Mutating a nanobody against the thioesterase YciA

The target was the bacterial acyl-CoA thioester hydrolase YciA, with this sequence: MTTQDAPQGELVLRTLAMPADTNANGDIFGGWLMSQMDMGGAILAKEIAQGRVVTVRVDGMTFLRPVAVGDVVCCYARCVKRGNTSVSINIEVWVKKVSSEPIGQRYKATEALFIYVAVDNDGKPRPLPQA

The starting binder was a nanobody (VHH), numbered here sequentially along its chain: QVQLVESGGGLVQAGGSLRLSCAASGFTLGPAYLAWYRQAPGKEREWVAAIIIFNGITKYADSVKGRFTISRDNAKNTVYLQMNSLKPEDTAVYYCYVIDDDDYWGQGTQVTVSA

In silico complex, binder last:
């Protein structure tokens, strides 16, 4: 049993990792995992921006441990900076083992910083609402 | 400290071309979103073109589509705006705008298009 720090941030997305999300060797694809993180971060970013956002940067992506098919991917998001038109969201991915041993274990699988820009319908940056 | 330095402005006749450059330095994370805005006398600052660095997606205002091209030098922190088929209506001060973890503006470069 591995001692784990608690996740930091708000649970924004919970997804079951499926066989369709694997590469040719049956491993959960890192690109799929990044897509979950981007979607999860955008949920928080849209709440802060009160509207449309676009992803403009992913920084410091670290794949710490693999994700097994059938386990649950949990994205935790926290805002680490508000710019004039941008929000910086740290995303932690924690996995809950429900199909792989030991069942019930949680571990941190990956972490990255995502930067989102608030935009209007034309894609033009707009100021964030007052906090 | 973030610094944005525009260059390449000047006087050009209608139908001509100019290439603007924006040299960017001093970022904490590096530029993520780069754009050009312009402001004609007595008018509000207008968004012209943008590029998202990590995926290369570009966007343009309708008034400049097909005439202007935003691009980036892969080896440098420099963004370009190639302006072709220039019109007197393109006369403005052109500003570089960059987002890292916050937004930053350049001081501007004058473009004047004579009839």

All structures and binding effects described below came from computation, and none was measured.

Round 1. D103->Y, in the binder's CDR3, was predicted to bind far more weakly than the parent (the best design so far, here the starting one). D103 had rested against target N84 and hydrogen-bonded to it. With tyrosine, the model could not place the nanobody reliably. A short carboxylate is a natural partner for an asparagine amide, and a bulky ring may have been unable to keep that geometry. The mutation was dropped.

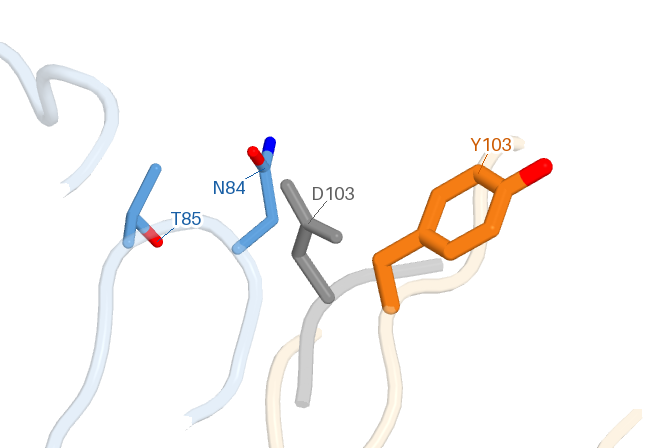
D103->Y beside target N84 and T85, with the variant laid onto the parent's pose, the old side chain in gray, the new one in orange and target residues in blue. Here and below, any dashes link polar atoms that lie close in one sampled model; some don't hold up in repeat predictions, and the text doesn't count them.

Round 2. A32->W, in CDR1, underperformed badly in silico and was discarded. The alanine had sat against target V56 and R57, next to a stretch of binder backbone that hydrogen-bonded to R57. The tryptophan variant had no dependable binding position. Where a methyl group already reaches the target, there is probably little room for an indole.

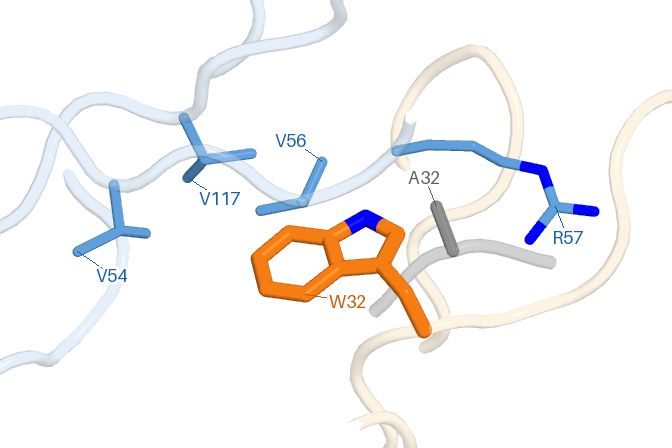
A32->W with target V54, V56, R57 and V117.

Round 3. Y97->D + D102->Q, both in CDR3, made the nanobody much less likely to bind, by the model. Y97 had hydrogen-bonded to target T85 and lain against P125, while D102 had touched G83 and hydrogen-bonded to the backbone of N84. The variant's placement was too uncertain to assign new contacts. One mutation replaced a ring on a nonpolar surface with a charge, and the other removed a charge from a loop near target K81. Either could have been responsible, and neither was kept.

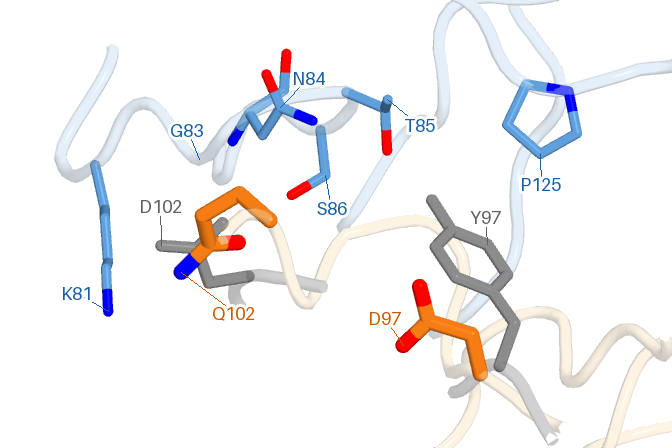
Y97->D + D102->Q laid onto the parent's pose, with target K81, G83, N84, T85, S86 and P125.

Round 4. G30->P + A32->P, in CDR1, was expected to hurt binding severely. The backbone of G30 had hydrogen-bonded to target R57, and A32 had contacted V56 and R57. No trustworthy complex emerged for the variant. With P31 already present, the mutations made three consecutive prolines, which may have locked the loop in an unsuitable shape. Their separate effects were unknown, and the parent stayed.

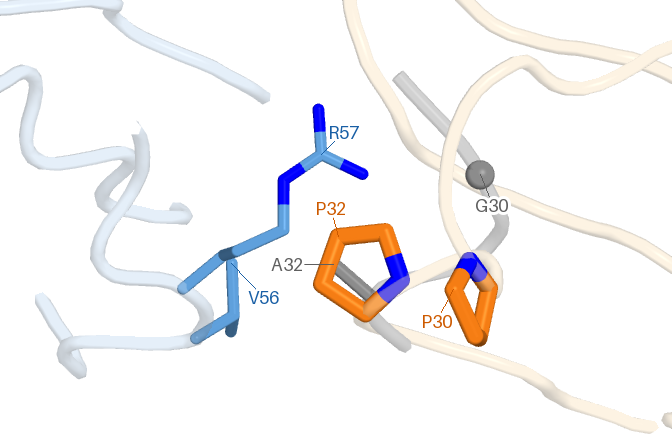
G30->P + A32->P near target V56 and R57.

Round 5. With I52->Y in CDR2, the nanobody was predicted to bind more weakly. I52 had leaned on target V56, whereas the tyrosine lay against G123 and K124 in a target loop. Binder K59 gained a hydrogen bond to the backbone of target D122, and binder D103 gained one to target T85, but binder F54 lost its contact with V56. Those gains apparently did not repay the loss of hydrophobic cover on the valine. The isoleucine was retained.

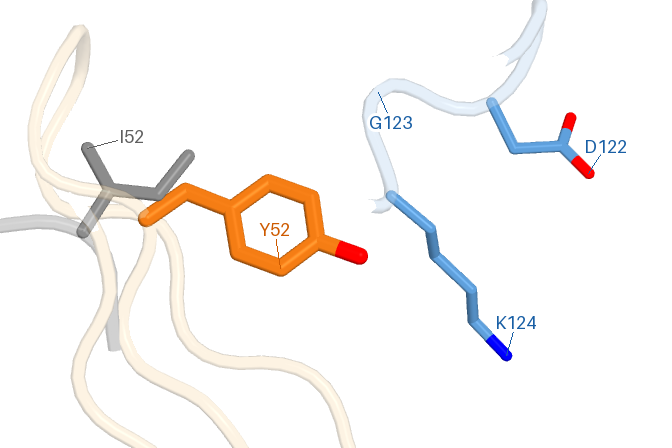
I52->Y with target D122, G123 and K124, the parent laid onto the variant's pose.

Round 6. Y33->F + I57->V outperformed the parent in silico. In CDR1, Y33 had contacted target V56 and P125, and F33 kept both while also reaching V54, V117 and V119. Binder position 57, in CDR2, had no consistent contact with the target as either isoleucine or valine. Elsewhere, binder K59 came to rest against target G123. Removing the hydroxyl plausibly let the ring settle among the valines, which offer no side-chain partner for a polar group. The contacts therefore pointed to F33, although the mutations were not tested apart. Both were carried into the new parent.

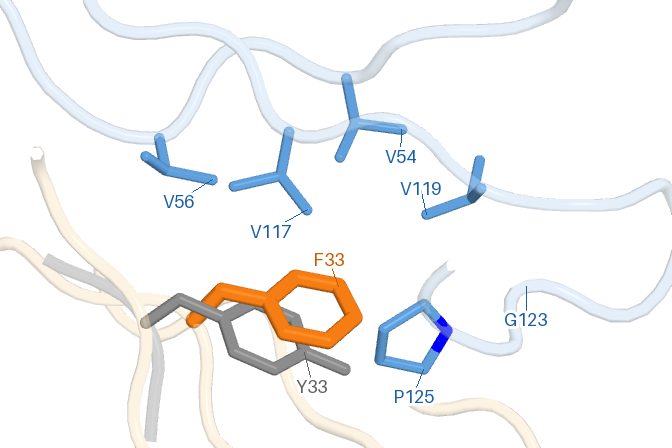
Y33->F with target V54, V56, V117, V119, G123 and P125.

Round 7. By the model, Y97->W + D103->S in CDR3 was far less likely to bind. In the parent, Y97 lay against target P125 and D103 only grazed N84. The variant did not settle into a credible position. Tryptophan may have been too broad for the space beside the proline, or the loss of the aspartate may have mattered more than its faint contact suggested. Both mutations were set aside.

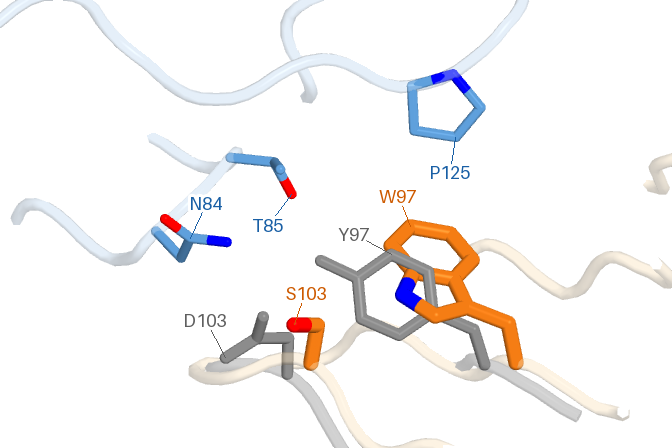
Y97->W + D103->S with target N84, T85 and P125.

Round 8. K59->Y, in CDR2, was predicted to bind more tightly and became the parent. The lysine had lain along target D122 and G123, and the tyrosine touched the same residues, while binder Y97 lost its contact with target P125. The contacts alone did not explain the gain. One possibility is that a flat, fairly rigid ring covers the exposed backbone at a glycine better than a flexible lysine does, while still offering a polar tip near the aspartate.

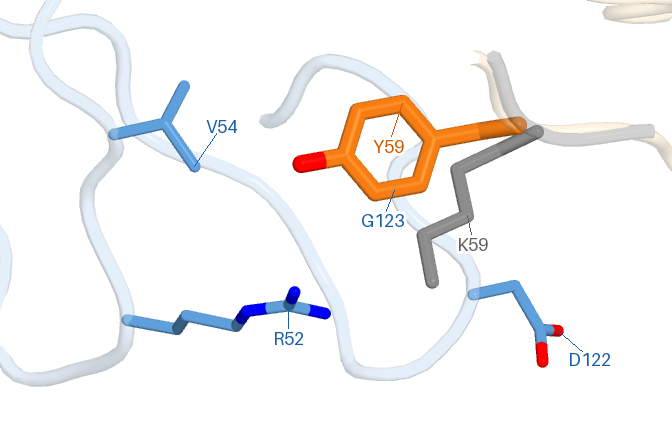
K59->Y with target R52, V54, D122 and G123.

Round 9. Y59->L, at the same CDR2 position, underperformed by a wide margin in silico. The leucine touched target G123 but no longer reached D122, and binder F33 lost its contacts with target V54 and V119. CDR1 also met target R57 differently: G30 and P31 gained backbone hydrogen bonds to it and A32 came against it, while P31 lost its packing there. Hydrophobicity alone was evidently not enough at position 59. The longer tyrosine may have braced the nanobody so that F33 stayed seated, and it remained in the parent.

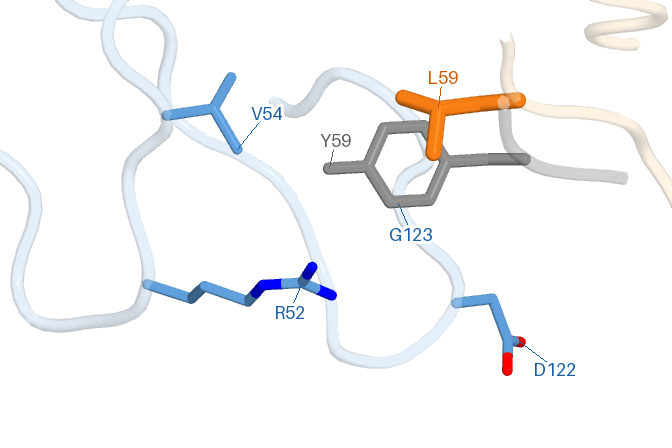
Y59->L with target R52, V54, D122 and G123.

Round 10. F33->Y + I99->L was expected to hurt greatly and was not kept. F33 in CDR1 had been nestled among target V54, V56, V117, V119 and P125, and I99 in CDR3 had shared V117 and P125 with it. The model found no convincing arrangement for the variant. The mutations returned a hydroxyl to a nonpolar patch and shifted the branch point of the aliphatic side chain on that same patch. Since tyrosine at 33 had been compatible with a modelled complex in the starting design, the leucine or the combination was suspect.

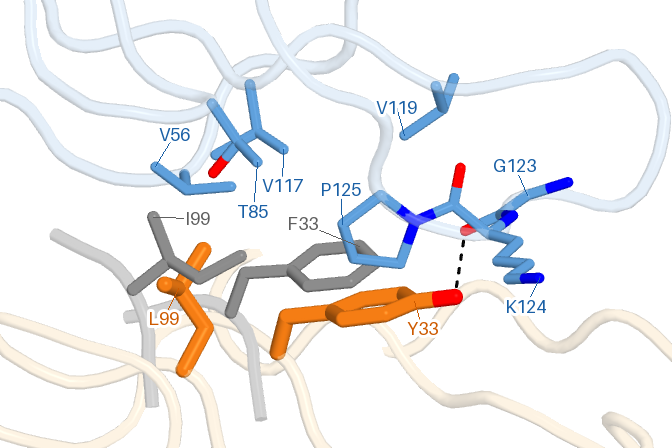
F33->Y + I99->L with target V56, T85, V117, V119, G123, K124 and P125.

Round 11. The variant A50->Y + I99->S was predicted to bind much more weakly. A50 in CDR2 had only brushed target G123, while I99 in CDR3 had pressed against V117 and P125. The new contacts could not be established with confidence. Serine would be expected to leave a gap and put a polar group on the hydrophobic patch, and tyrosine at 50 could have crowded the target loop. The round could not separate these explanations, and the parent was unchanged.

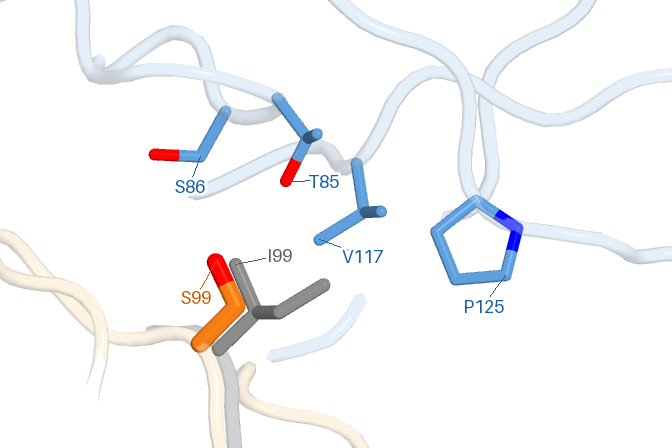
I99->S laid onto the parent's pose, with target T85, S86, V117 and P125.

Round 12. F33->W + I99->Y left the nanobody far less likely to bind, according to the model. The mutations enlarged both the CDR1 and the CDR3 side chain that had met on target V117 and P125, and no reliable binding mode resulted. Two bigger rings probably overfilled a space that phenylalanine and isoleucine had shared, though either alone might have done the damage. The pair was rejected.

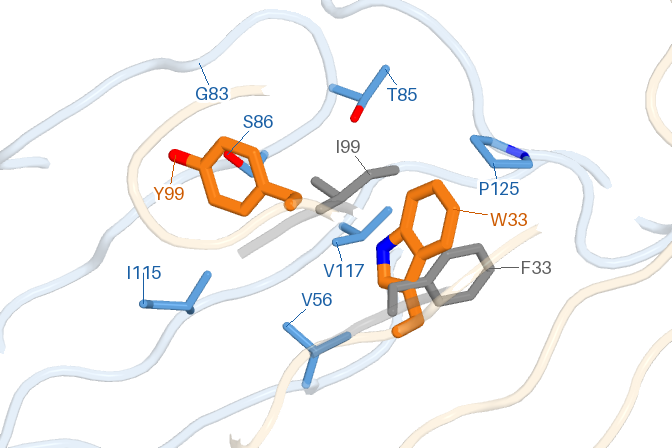
F33->W + I99->Y laid onto the parent's pose, with target V56, G83, T85, S86, I115, V117 and P125.

Round 13. A32->N, in CDR1, fell far short of the parent in silico. The alanine made only a glancing contact with target V56 in this parent, yet replacing it left the whole complex uncertain. An amide beside a valine may pay the cost of shedding water without finding a hydrogen-bond partner. Together with the tryptophan in round 2, this suggested a position that needed a compact, nonpolar residue. The asparagine was dropped.

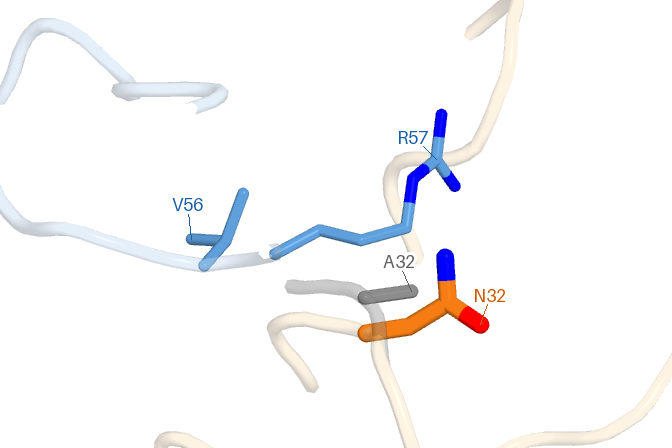
A32->N beside target V56 and R57.

Round 14. Y59->D + D102->A was expected to hurt markedly. Y59 in CDR2 had covered target D122 and G123, and D102 in CDR3 had made only light contact with K81 and S86. The model could not locate the variant on the target with any certainty. Aspartate at 59 removed the ring and would have brought a negative charge near D122, while alanine at 102 removed one from beside a lysine. Both were plausible electrostatic penalties, and neither mutation went forward.

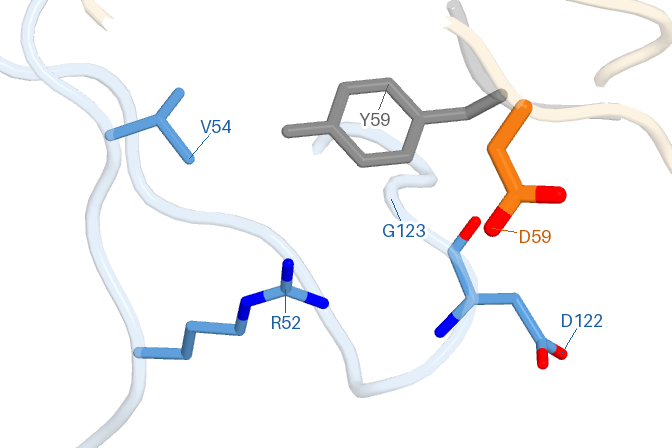
Y59->D laid onto the parent's pose, with target R52, V54, D122 and G123.

Round 15. For D101->Y + D103->Y in CDR3, the prediction was much weaker binding. D101 had formed salt bridges with target R57 and K81, rested against K81 and hydrogen-bonded through its backbone to S86, whereas D103 had just skimmed N84. No well-supported complex was obtained. Tyrosine could not replace the charge pairing at 101, but D103->Y had been very damaging by itself in round 1, so the cost of D101->Y could not be judged. The parent was retained.

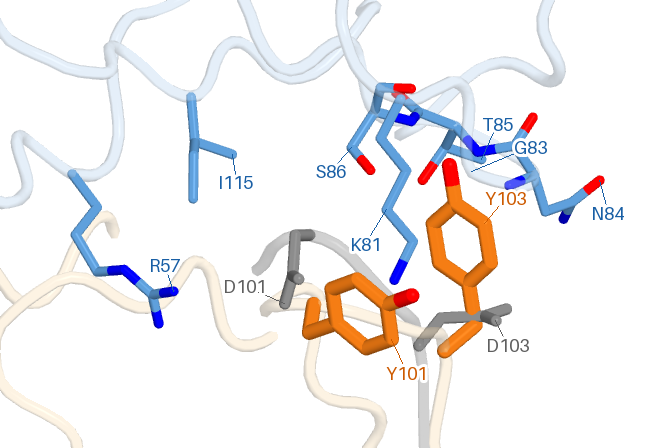
D101->Y + D103->Y laid onto the parent's pose, with target R57, K81, G83, N84, T85, S86 and I115.

Round 16. A32->P + D101->E was more likely to bind than the parent, by the model. In CDR1, P32 lay against target V56 and R57, where the alanine had scarcely reached V56. In CDR3, E101 kept the salt bridge to R57, the packing against K81 and the backbone hydrogen bond to S86. It gave up the salt bridge to K81 and added contact with I115. Elsewhere, binder I52 gained contact with target V56, Y97 returned to P125 and D103 hydrogen-bonded to N84, while P31 and D100 lost packing against R57.

Proline may have added compact nonpolar surface, and glutamate's extra methylene may have reached the isoleucine without sacrificing charge, but neither could be credited alone. The result also suggested that the trouble in round 4 lay with G30->P or the run of prolines. Both mutations entered the parent.

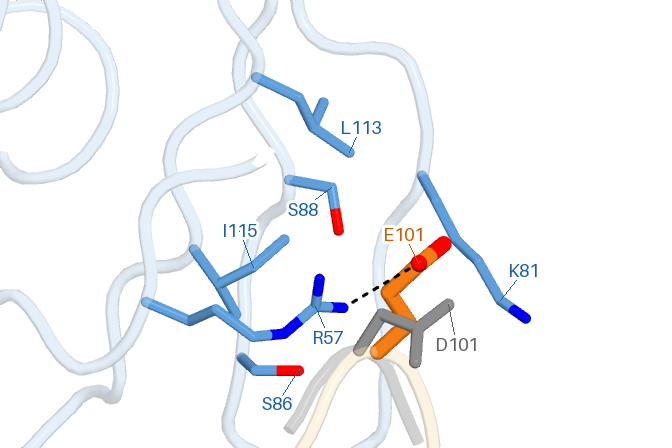
D101->E with target R57, K81, S86, S88, L113 and I115.

Round 17. I52->Y + F54->W, in CDR2, underperformed heavily in silico and was discarded. Binder I52 had contacted target V54 and V56, and binder F54 had also rested on V56. The variant's position on the target was unresolved. Larger aromatics probably disturbed the close fit around these valines. I52->Y alone had already been unfavorable in round 5, and the tryptophan may have added to the problem, although the parent had changed since then.

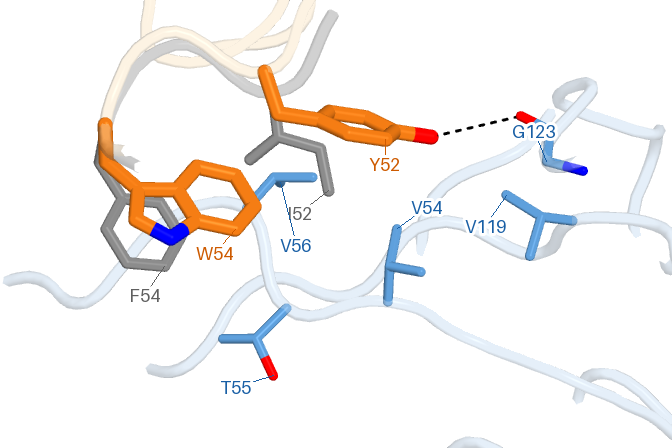
I52->Y + F54->W with target V54, T55, V56, V119 and G123.

Round 18. D100->Y + D102->I, in CDR3, was predicted to bind far more weakly. D100 had made a salt bridge to target R57 and a backbone hydrogen bond to S86, and Y100 only grazed those residues. D102 had paired with target K81, whereas I102 had no lasting contact. The unmutated E101 also lost its bonds to R57 and S86, and F33 lost target V119, with only a backbone hydrogen bond from G30 to R57 gained in exchange. Removing both carboxylates seemed to have loosened the whole acidic loop from its basic partners. Neither mutation was kept.

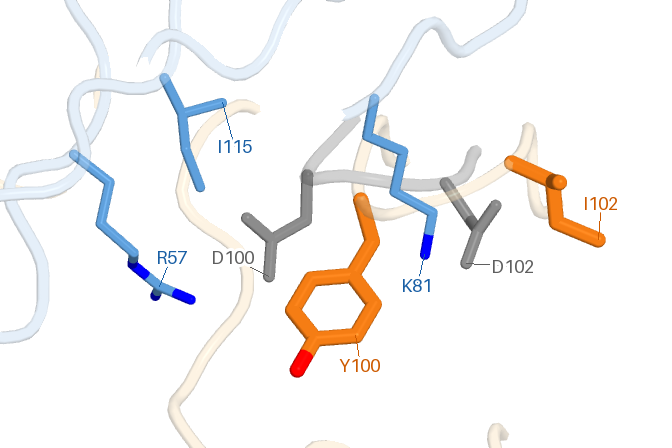
D100->Y + D102->I with target R57, K81 and I115.

The best design overall was the one from round 16, carrying A32->P + Y33->F + I57->V + K59->Y + D101->E. It was predicted to bind far more tightly than the starting nanobody, and its interface was modelled with confidence.

Final sequence: QVQLVESGGGLVQAGGSLRLSCAASGFTLGPPFLAWYRQAPGKEREWVAAIIIFNGVTYYADSVKGRFTISRDNAKNTVYLQMNSLKPEDTAVYYCYVIDEDDYWGQGTQVTVSA

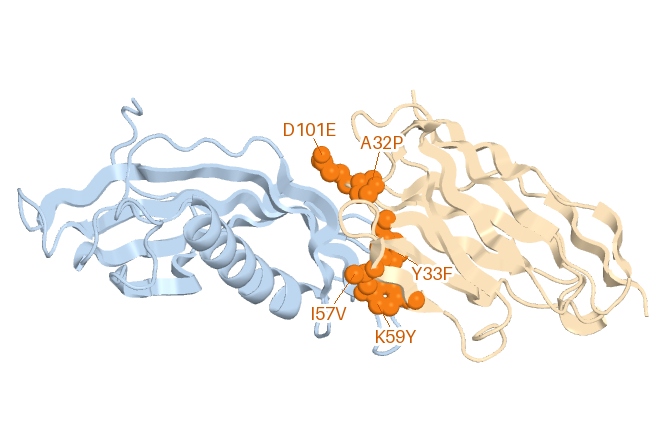
The whole final complex, with the target in pale blue, the binder in pale orange and the side chains that differ from the start as orange spheres.

On the target's hydrophobic patch of V54, V56, V117, V119 and P125, the predictions favored closely fitted nonpolar side chains. Binder F33 and I99 shared V117 and P125, with Y97 also on the proline and P32, I52 and F54 gathered around V56. Position 32 suited a compact residue, alanine or proline. Variants that put bulkier rings or more polar groups on this patch all fared worse, though many carried a second mutation.

At target R57 and K81, the predictions favored an acidic CDR3. Binder D100 and E101 paired with R57 and hydrogen-bonded through their backbones to S86, D102 paired with K81, and D103 hydrogen-bonded to N84. Along the target loop from D122 to P125, they favored tyrosine at binder position 59 over lysine or leucine, with framework W47 lying alongside. Binder D62 sat near the like charge of target D122, a possible liability that no round tested.

The changes to avoid, by these predictions, were enlarging the residues around the target's valines, making a run of prolines in CDR1, shortening the side chain at 59 and stripping carboxylates from CDR3.